# An antibody Fv against 4-oxalocrotonate tautomerase

The target is 4-oxalocrotonate tautomerase from Symbiobacterium: MHRERSDRPMPFVTVDHFAGVDPQVRRLLQQRVAQVVVETLGAPPENVRVFTRAFSPEDAYRGDGDAAAALPMIRVELMSGRPLELKRRLMVALARTVAETLEVDVAQIRTVMYENEPYHFCFGETPR

The starting Fv, with heavy (HC) and light (LC) chains each numbered sequentially: VH: EVQLVESGGGLMRPGGSLKLSCAASGFDLSKYSMSWVRQTPEKRLEWVAYIRRIGGIAYYADTEKGRFTISRDNAKNTLYLQLSSLKIEDTAMYYCVRPPNPKNPKYYWGQGTSVTVSS VL: DIKMTQSPSSMYASLGERVTFTCKASQDIYKQLSWFQQRPGKSPKTLIYRASKLIDGVPSRFSGSGSGQDYSLTISSLEYEDMGVYFCLQNFKQPGTFGGGTKLELK

In silico complex, binder last:
């Protein structure tokens, strides 16, 4: 099955953060994260999806007991094949944007990238 | 060094309007979230308004919602508080405050500007 | 808004005495609490952040503790310069809210 480049899925970005973030700030975060992805990757805006998930402070933990430093976490789902330097720029830009918007220390942010082959995607009922 | 200098306070009648200014020096105002806090004659501290560094999102205490506007002019390195429909209860010393950020846990306070509302 | 209840409203104490002020939040604030000292005629100054951490330059006779809804500030041995009003502030949710203050006076 062959698909056109302009309708490719991805990227998806999920930001896990502590509860207490105002709805207006959460919307701003989603918009700024989407903008970073579009600008960095040249992705069509309609292909970019951003999710935010809130955790109560008692629902996150860092192994040394500093639970307050367990978040934010950024998870990026990306189709494989992009250059390493581009992926590194994206992860750094996302971390900075999340830190600025949520007013947290960028040093506590962890970003993980997950790459998938095109054939691991399905658009509705249409496998890619 | 961080300095915050408030001005524009005065004596007003109820229903009046006043614009407070806060000249910042020693730091770039555009890089920081900023706040206004007032102290009543009874010495109670009341948060009034907050403006985020990113996005210009502003928050107001419930009692001041719709009457006060926080804003800033980054080119002038100046924070503002527009007070409208003033009430006797708005009588206070108004402080410009730079709240903490992840790298600096300290609040920086100006010396305040006095607003008195009386009939 | 999160209500902060501070007690006592005022207190007399002697030099060298151990004094403790309390602050109660209307909900869990997860140690996102600061303590301030305001000396007569001065602007407030931060003493403690995140419930228990001292700001650099604050004397070690000051300490903070607490979690959940209940917090306290202790001065282990009162000195003359400690006279003034003490405030707590929650910064867990915007808008941040202050306690009503505790006035500390020398006996």
């Amino acid at each position: 099955m062959h698909r056109e480049r302009s309708d490719r899925p991805m990227p998806f970005v999920t930001v896990d953060h502590f509860a207490g973030v105002d709805p207006q700030v959460r919307r701003l975060l989603q918009q700024r994260v989407a903008q970073v992805v579009v600008e960095t990757l040249g992705a069509p805006p309609e292909n970019v999806r951003v999710f935010t998930r809130a955790f109560s402070p008692e629902d996150a933990y860092r192994g040394d007991g500093d639970a307050a430093a367990a978040l934010p976490m950024i998870r990026v789902e990306l189709m494989s094949g992009r250059p390493l330097e581009l992926k590194r720029r994206l992860m750094v830009a996302l971390a900075r944007t999340v830190a600025e918007t949520l007013e947290v220390d960028v040093a506590q942010i962890r970003t993980v990238m997950y790459e998938n082959e095109p054939y691991h995607f399905c658009f509705g009922e249409t496998p890619r | 060094e961080v300095q915050l200098v408030e001005s524009g306070g005065g004596l007003m009648r109820p229903g009046g309007s006043l614009k407070l200014s806060c000249a910042a020096s020693g730091f770039d105002l555009s890089k920081y979230s900023m706040s206004w806090v007032r102290q009543t004659p009874e010495k109670r501290l009341e948060w009034v308004a907050y403006i985020r560094r990113i996005g210009g999102i502003a928050y107001y205490a419930d009692t001041e919602k719709g009457r006060f506007t926080i804003s800033r002019d980054n080119a002038k390195n100046t924070l503002y508080l527009q007070l409208s429909s003033l009430k006797i209860e708005d009588t206070a010393m108004y402080y410009c405050v730079r709240p903490p950020n992840p790298k600096n846990p300290k609040y920086y306070w100006g010396q305040g500007t006095s607003v008195t509302v009386s009939s | 808004d999160i209500k902060m209840t501070q007690s006592p409203s005022s207190m007399y104490a002697s030099l060298g005495e151990r004094v403790t002020f309390t602050c109660k939040a209307s909900q869990d604030i997860y140690k996102q609490l600061s303590w301030f000292q305001q000396r007569p005629g001065k602007s407030p100054k931060t003493l403690i952040y995140r419930a228990s951490k001292l700001i650099d330059g604050v004397p070690s006779r000051f300490s903070g503790s607490g979690s959940g809804q209940d917090y306290s500030l202790t001065i282990s041995s009162l000195e003359y310069e400690d006279m003034g009003v003490y405030f707590c502030l929650q910064n867990f949710k915007q808008p941040g809210t202050f306690g009503g203050g505790t006035k500390l006076e020398l006996k």

All structures and binding outcomes here come from prediction, and none has been measured.

## The light-chain loops and CDR-H3

What do LC Y30W and LC F92L do to the starting design? The pair is predicted to be tolerated, with no clear gain, and is not kept. In CDR-L1, the larger tryptophan retains tyrosine's contact with target P57 and also reaches target A68. Neither side chain at LC 92, in CDR-L3, steadily touches the target, and HC P102 loses contact with target E103.

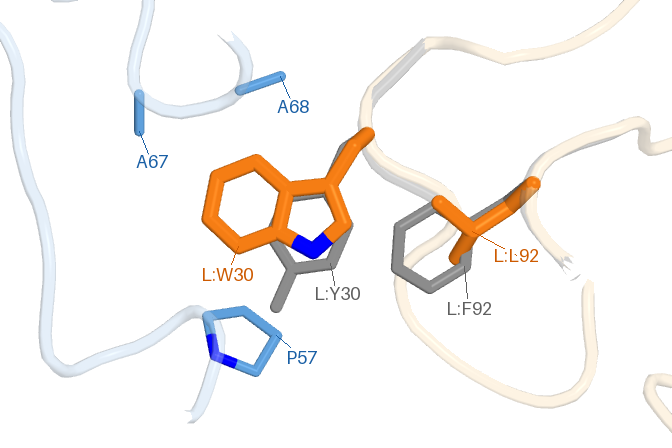
LC Y30W and LC F92L near target P57, A67 and A68, with the old binder overlaid on the new pose; old side chains are gray, new ones orange and target residues blue. The close-ups each come from a single predicted structure, whose polar contacts are dashed; the discussion ignores those that don't recur across predictions.

How does HC I54L fare alongside HC P102S? Predicted binding is weaker, so the starting design remains the current lead. There, HC I54 in CDR-H2 lies against target R32 and E100, while HC P102 in CDR-H3 rests on the target's E103–D105 loop. The variant has no reliable pose, leaving either mutation a possible cause.

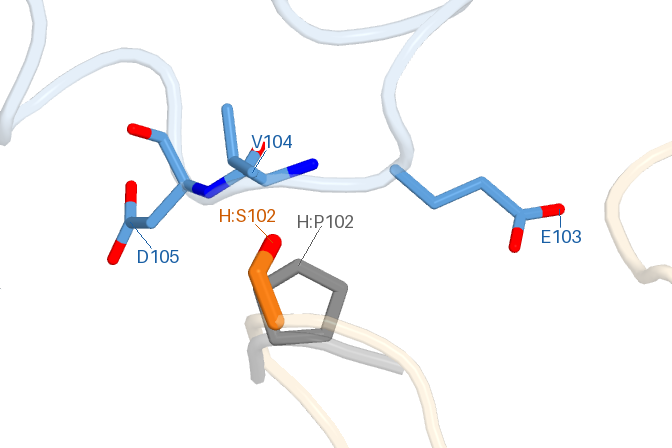
HC P102S, overlaid on the earlier pose, beside target E103, V104 and D105.

What about HC N101S with LC D28N? This variant comes out ahead in the prediction and becomes the current lead. HC 101, in CDR-H3, has no steady target contact before or after. In CDR-L1, asparagine grazes target E58, which aspartate did not. Removing a negative charge near a glutamate may help, though the two mutations cannot be separated.

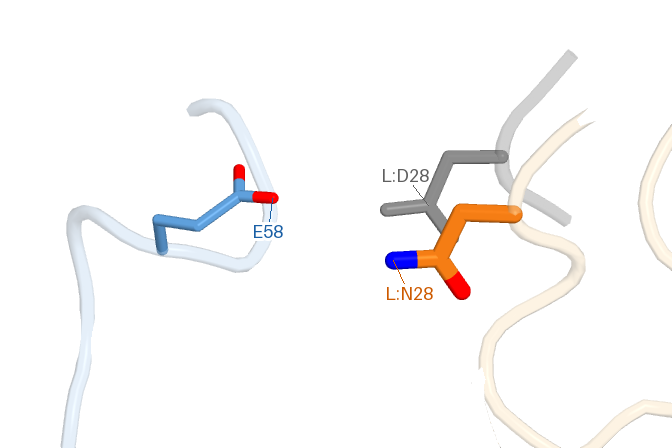
LC D28N beside target E58.

What happens with HC Y59R and LC Y30M? The combination is predicted to be advantageous, and both mutations carry forward. In CDR-H2, tyrosine touched and hydrogen-bonded target D22; arginine forms a salt bridge with it and a hydrogen bond to target Q24. LC Y30 touched target P57 and E58, hydrogen-bonding the latter. Flexible methionine gives up E58 but spreads across the target's nonpolar F18, P57, A67 and A68. LC F92 also reaches target P57, while HC K103 loses contact with target D105. Both charge pairing and nonpolar packing could contribute.

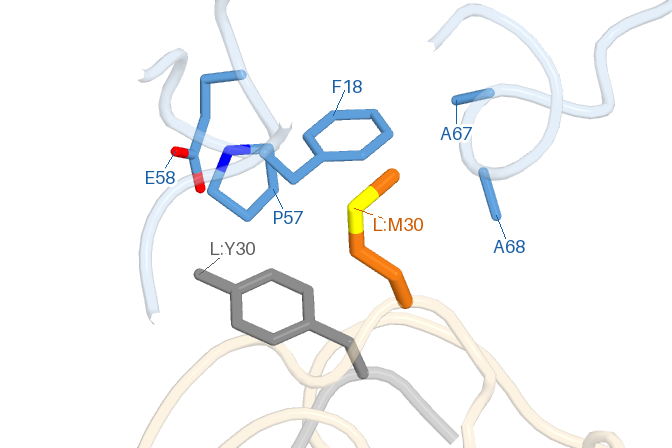
LC Y30M among target F18, P57, E58, A67 and A68.

How does the design respond to HC Y50H and HC P102Y? Predicted binding is much weaker, and the variant is dropped. In the current lead, HC Y50 in CDR-H2 hydrogen-bonds target E103, and HC P102 sits against the same loop. Tyrosine may be too bulky to replace the compact, rigid proline, but with no dependable pose and two mutations, the cause is unresolved.

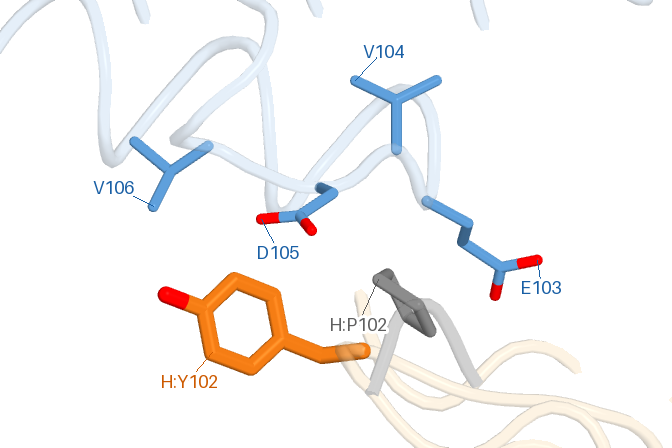
HC P102Y, overlaid on the earlier pose, beside target E103, V104, D105 and V106.

What does LC K93Q do alone? Predicted binding is stronger, and it joins the current lead. This CDR-L3 lysine only brushed target G20, whereas glutamine settles against it. LC F92 gains contact with target F18, although HC R59 loses its hydrogen bond to target Q24. A shorter, neutral side chain may fit better against a glycine-containing loop with exposed backbone.

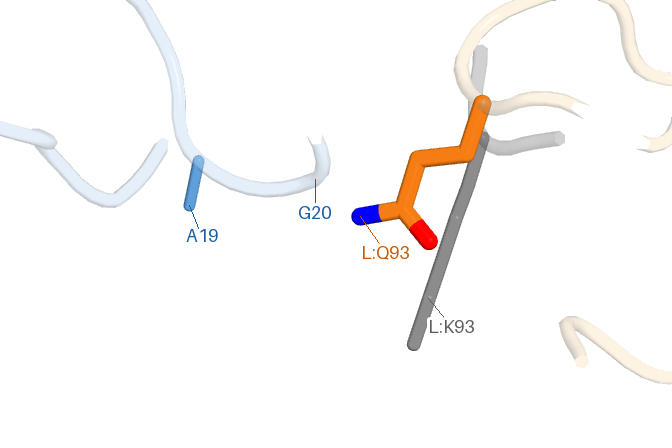
LC K93Q beside target A19 and G20.

## CDR-H2 and the target's helices

What follows from HC I57V with LC R50H? The pair is predicted to be damaging and is set aside. HC I57, in CDR-H2, covers Q24, V25 and L28 on a target helix; the shorter valine no longer reaches L28. In CDR-L2, histidine loses the salt bridge that arginine made with target D66. Either loss could matter.

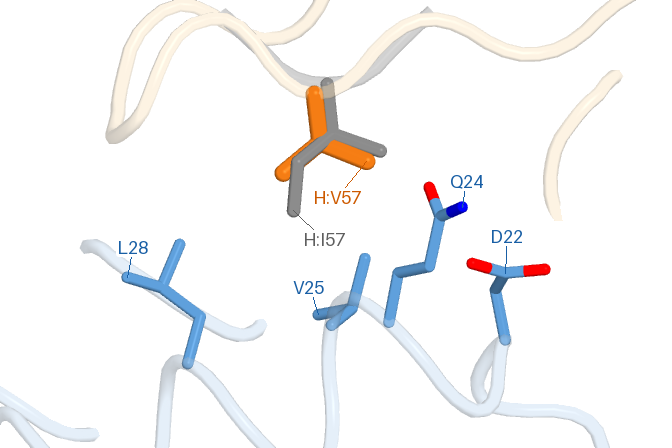
HC I57V near target D22, Q24, V25 and L28.

And HC I54Q together with HC I57T? The variant falls far behind in the prediction and is not kept. The two isoleucines supplied nonpolar surface, HC I54 to target R32 and E100, and HC I57 to target Q24, V25 and L28. Making both polar plausibly undermines that packing, though the pose is too uncertain to show how.

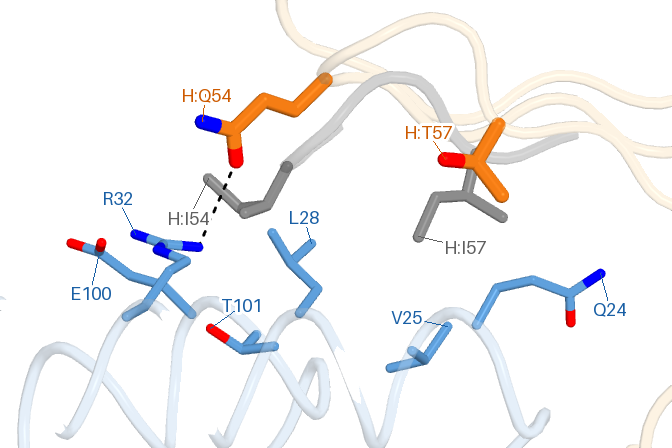
HC I54Q and HC I57T near target Q24, V25, L28, R32, E100 and T101.

## CDR-L1 and the heavy-chain loops

What if LC N28D and LC M30Y restore the starting CDR-L1? Predicted binding is weaker, so the current lead stands. There, LC N28 touches target P57 and hydrogen-bonds target E58; aspartate does neither. Tyrosine keeps only P57 from methionine's nonpolar patch. LC F92 and LC Q93 lose target F18 and G20, respectively, and HC Y50 loses its hydrogen bond. New contacts from HC R53, P102 and K103 apparently do not compensate.

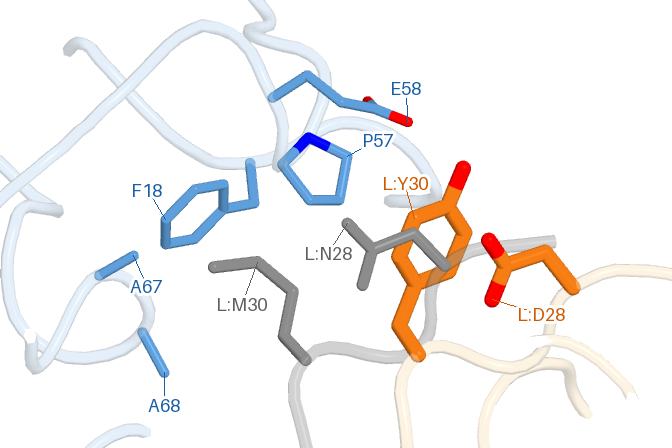
LC M30Y and LC N28D near target F18, P57, E58, A67 and A68.

How do HC Y50N and HC P100K fare? They come out ahead in the prediction and enter the current lead. Asparagine gives up tyrosine's hydrogen bond to target E103, and neither proline nor lysine at HC 100, in CDR-H3, steadily touches the target. Elsewhere, HC P102 gains contact with target E103, and LC Q93 hydrogen-bonds the backbone of target A19. The mutated residues' own contacts do not explain the gain, which may be indirect.

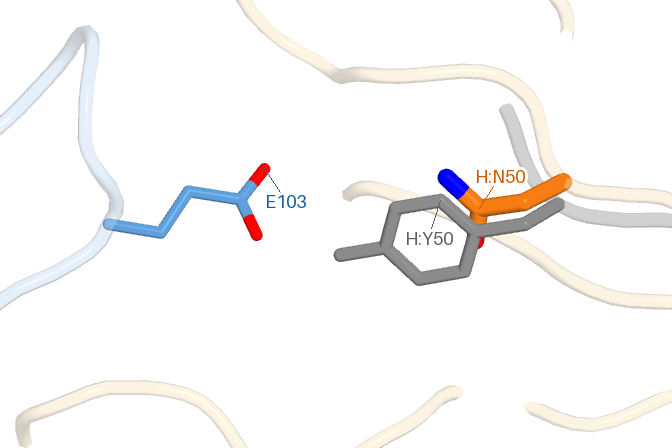
HC Y50N beside target E103.

What is the effect of HC I57P? It is predicted to be damaging and is discarded. Proline keeps target Q24 but loses V25 and L28, and HC R52 no longer lies against target E103. As with valine, the likely problem is too little reach across the helix, and proline may also constrain the loop.

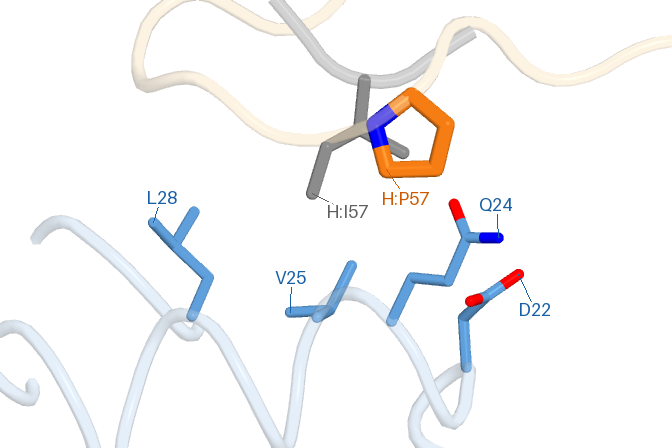
HC I57P near target D22, Q24, V25 and L28.

What comes of pairing HC I54Y with LC M30W? Predicted binding is much weaker, and the current lead is unchanged. Large aromatic rings replace the isoleucine against target R32 and E100 and the methionine against target F18, P57, A67 and A68. No trustworthy pose emerges. Crowding is possible, but tryptophan was tolerated in place of LC Y30 earlier, so bulk at that position is not a sufficient explanation.

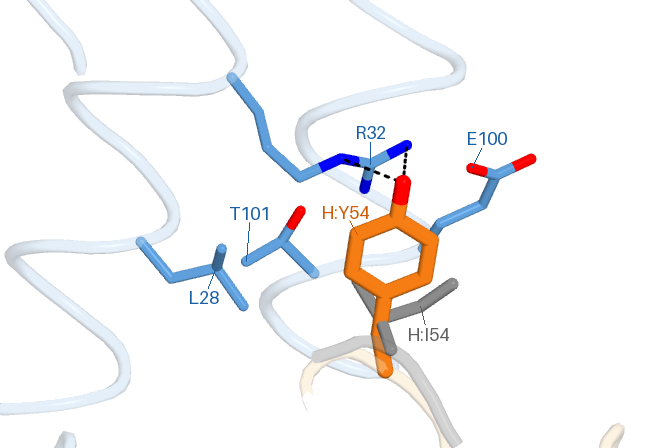
HC I54Y near target L28, R32, E100 and T101.

How does HC I54L fare by itself? It comes out behind in the prediction and is not adopted. Leucine keeps target E100 but loses R32, even as LC R50 gains a salt bridge with target D66. Since leucine and isoleucine are isomers, shape seems to matter here as well as hydrophobicity.

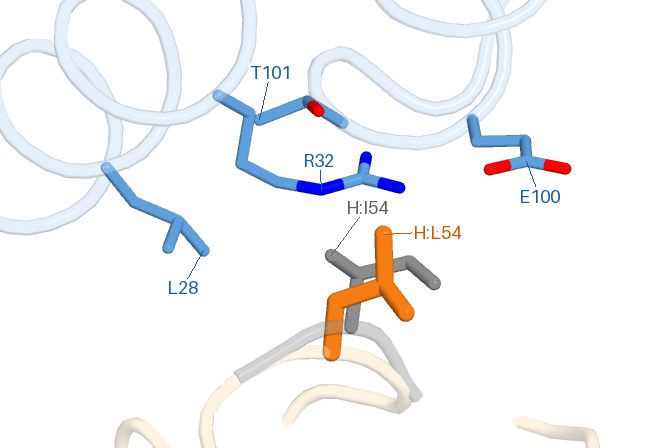
HC I54L near target L28, R32, E100 and T101.

And LC M30Y by itself? Predicted binding is weaker, so methionine stays. Tyrosine touches target P57 and hydrogen-bonds E58 but loses F18, A67 and A68. LC N28 loses its contacts with target P57 and E58, and LC Q93 its hydrogen bond to target A19. This isolated mutation suggests that methionine suits the patch better and helps its neighbors engage.

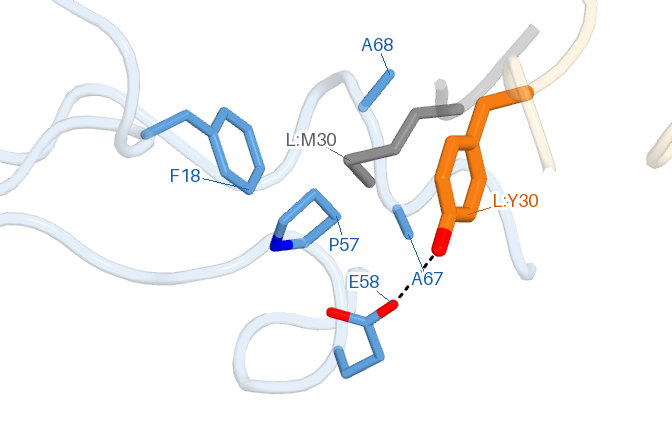
LC M30Y among target F18, P57, E58, A67 and A68.

What does HC R52L do? It is predicted to be damaging and is left out. This CDR-H2 arginine lies against target V25 and E103, forms a salt bridge with E103 and hydrogen-bonds the backbone of target T101. Leucine can make neither polar interaction and only skims V25 and E103, while HC I57 loses target L28. The site appears to need arginine's length and charged tip.

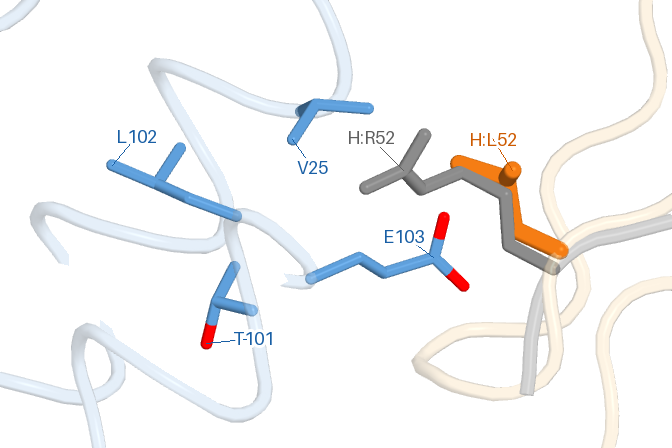
HC R52L near target V25, T101, L102 and E103.

How do LC N28D and LC M30Y fare with HC N50 and HC K100 in place? The pair again comes out behind in the prediction and is not kept. Aspartate loses target P57 and E58, tyrosine retains only target P57, and LC Q93 loses target A19 and G20. A salt bridge from LC R50 to target D66 appears, but seemingly cannot offset these losses.

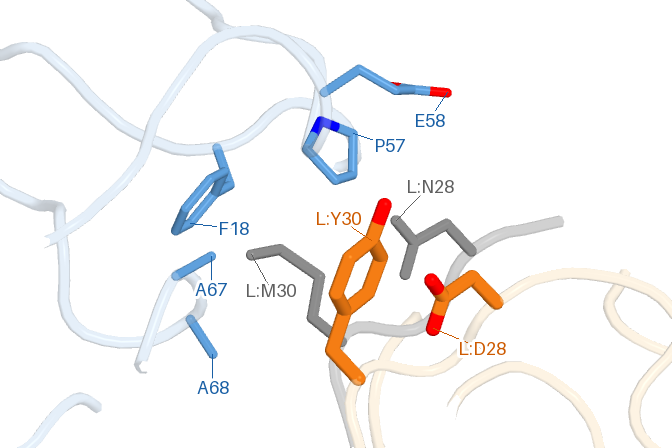
LC M30Y and LC N28D near target F18, P57, E58, A67 and A68.

## The whole interface

The best design carries HC Y50N, Y59R, P100K and N101S, plus LC D28N, Y30M and K93Q. Its predicted binding is much stronger than the starting design's, with moderate confidence in the modelled interface.

Its sequences are: VH: EVQLVESGGGLMRPGGSLKLSCAASGFDLSKYSMSWVRQTPEKRLEWVANIRRIGGIARYADTEKGRFTISRDNAKNTLYLQLSSLKIEDTAMYYCVRPKSPKNPKYYWGQGTSVTVSS VL: DIKMTQSPSSMYASLGERVTFTCKASQNIMKQLSWFQQRPGKSPKTLIYRASKLIDGVPSRFSGSGSGQDYSLTISSLEYEDMGVYFCLQNFQQPGTFGGGTKLELK

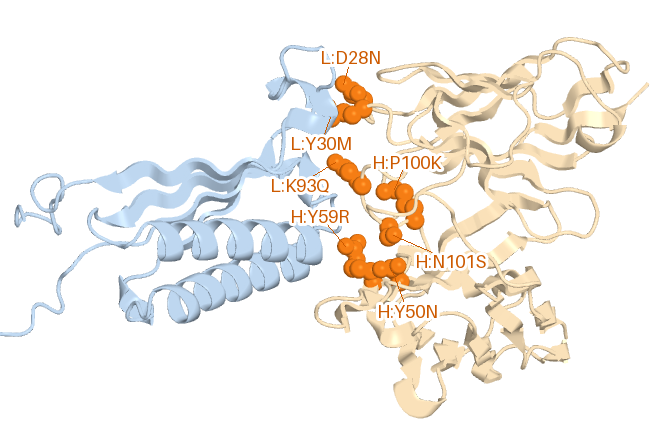
The final complex, with the target pale blue, the binder pale orange and side chains that differ from the start as orange spheres.

The predictions favor positive side chains facing the target's acidic loop residues: HC R52 at E103, HC R59 at D22 and HC K103 at D105. HC S33 adds a hydrogen bond to target E103, and HC P102 rests along that loop. Against the target's helices, they favor isoleucine at both HC 54 and HC 57, reaching target R32 and L28, respectively.

On the light chain, they favor flexible, nonpolar LC M30 over target F18, P57, A67 and A68, with LC F92 alongside. Neutral amides suit the edges: LC N28 at target E58, and LC Q93 at target A19 and G20.

The predictions disfavor leucine at HC 52 or HC 54, proline at HC 57 and tyrosine at LC 30. Other replacements of the two isoleucines or HC P102, and aspartate at LC 28, also look unfavorable, though that evidence comes only from paired mutations.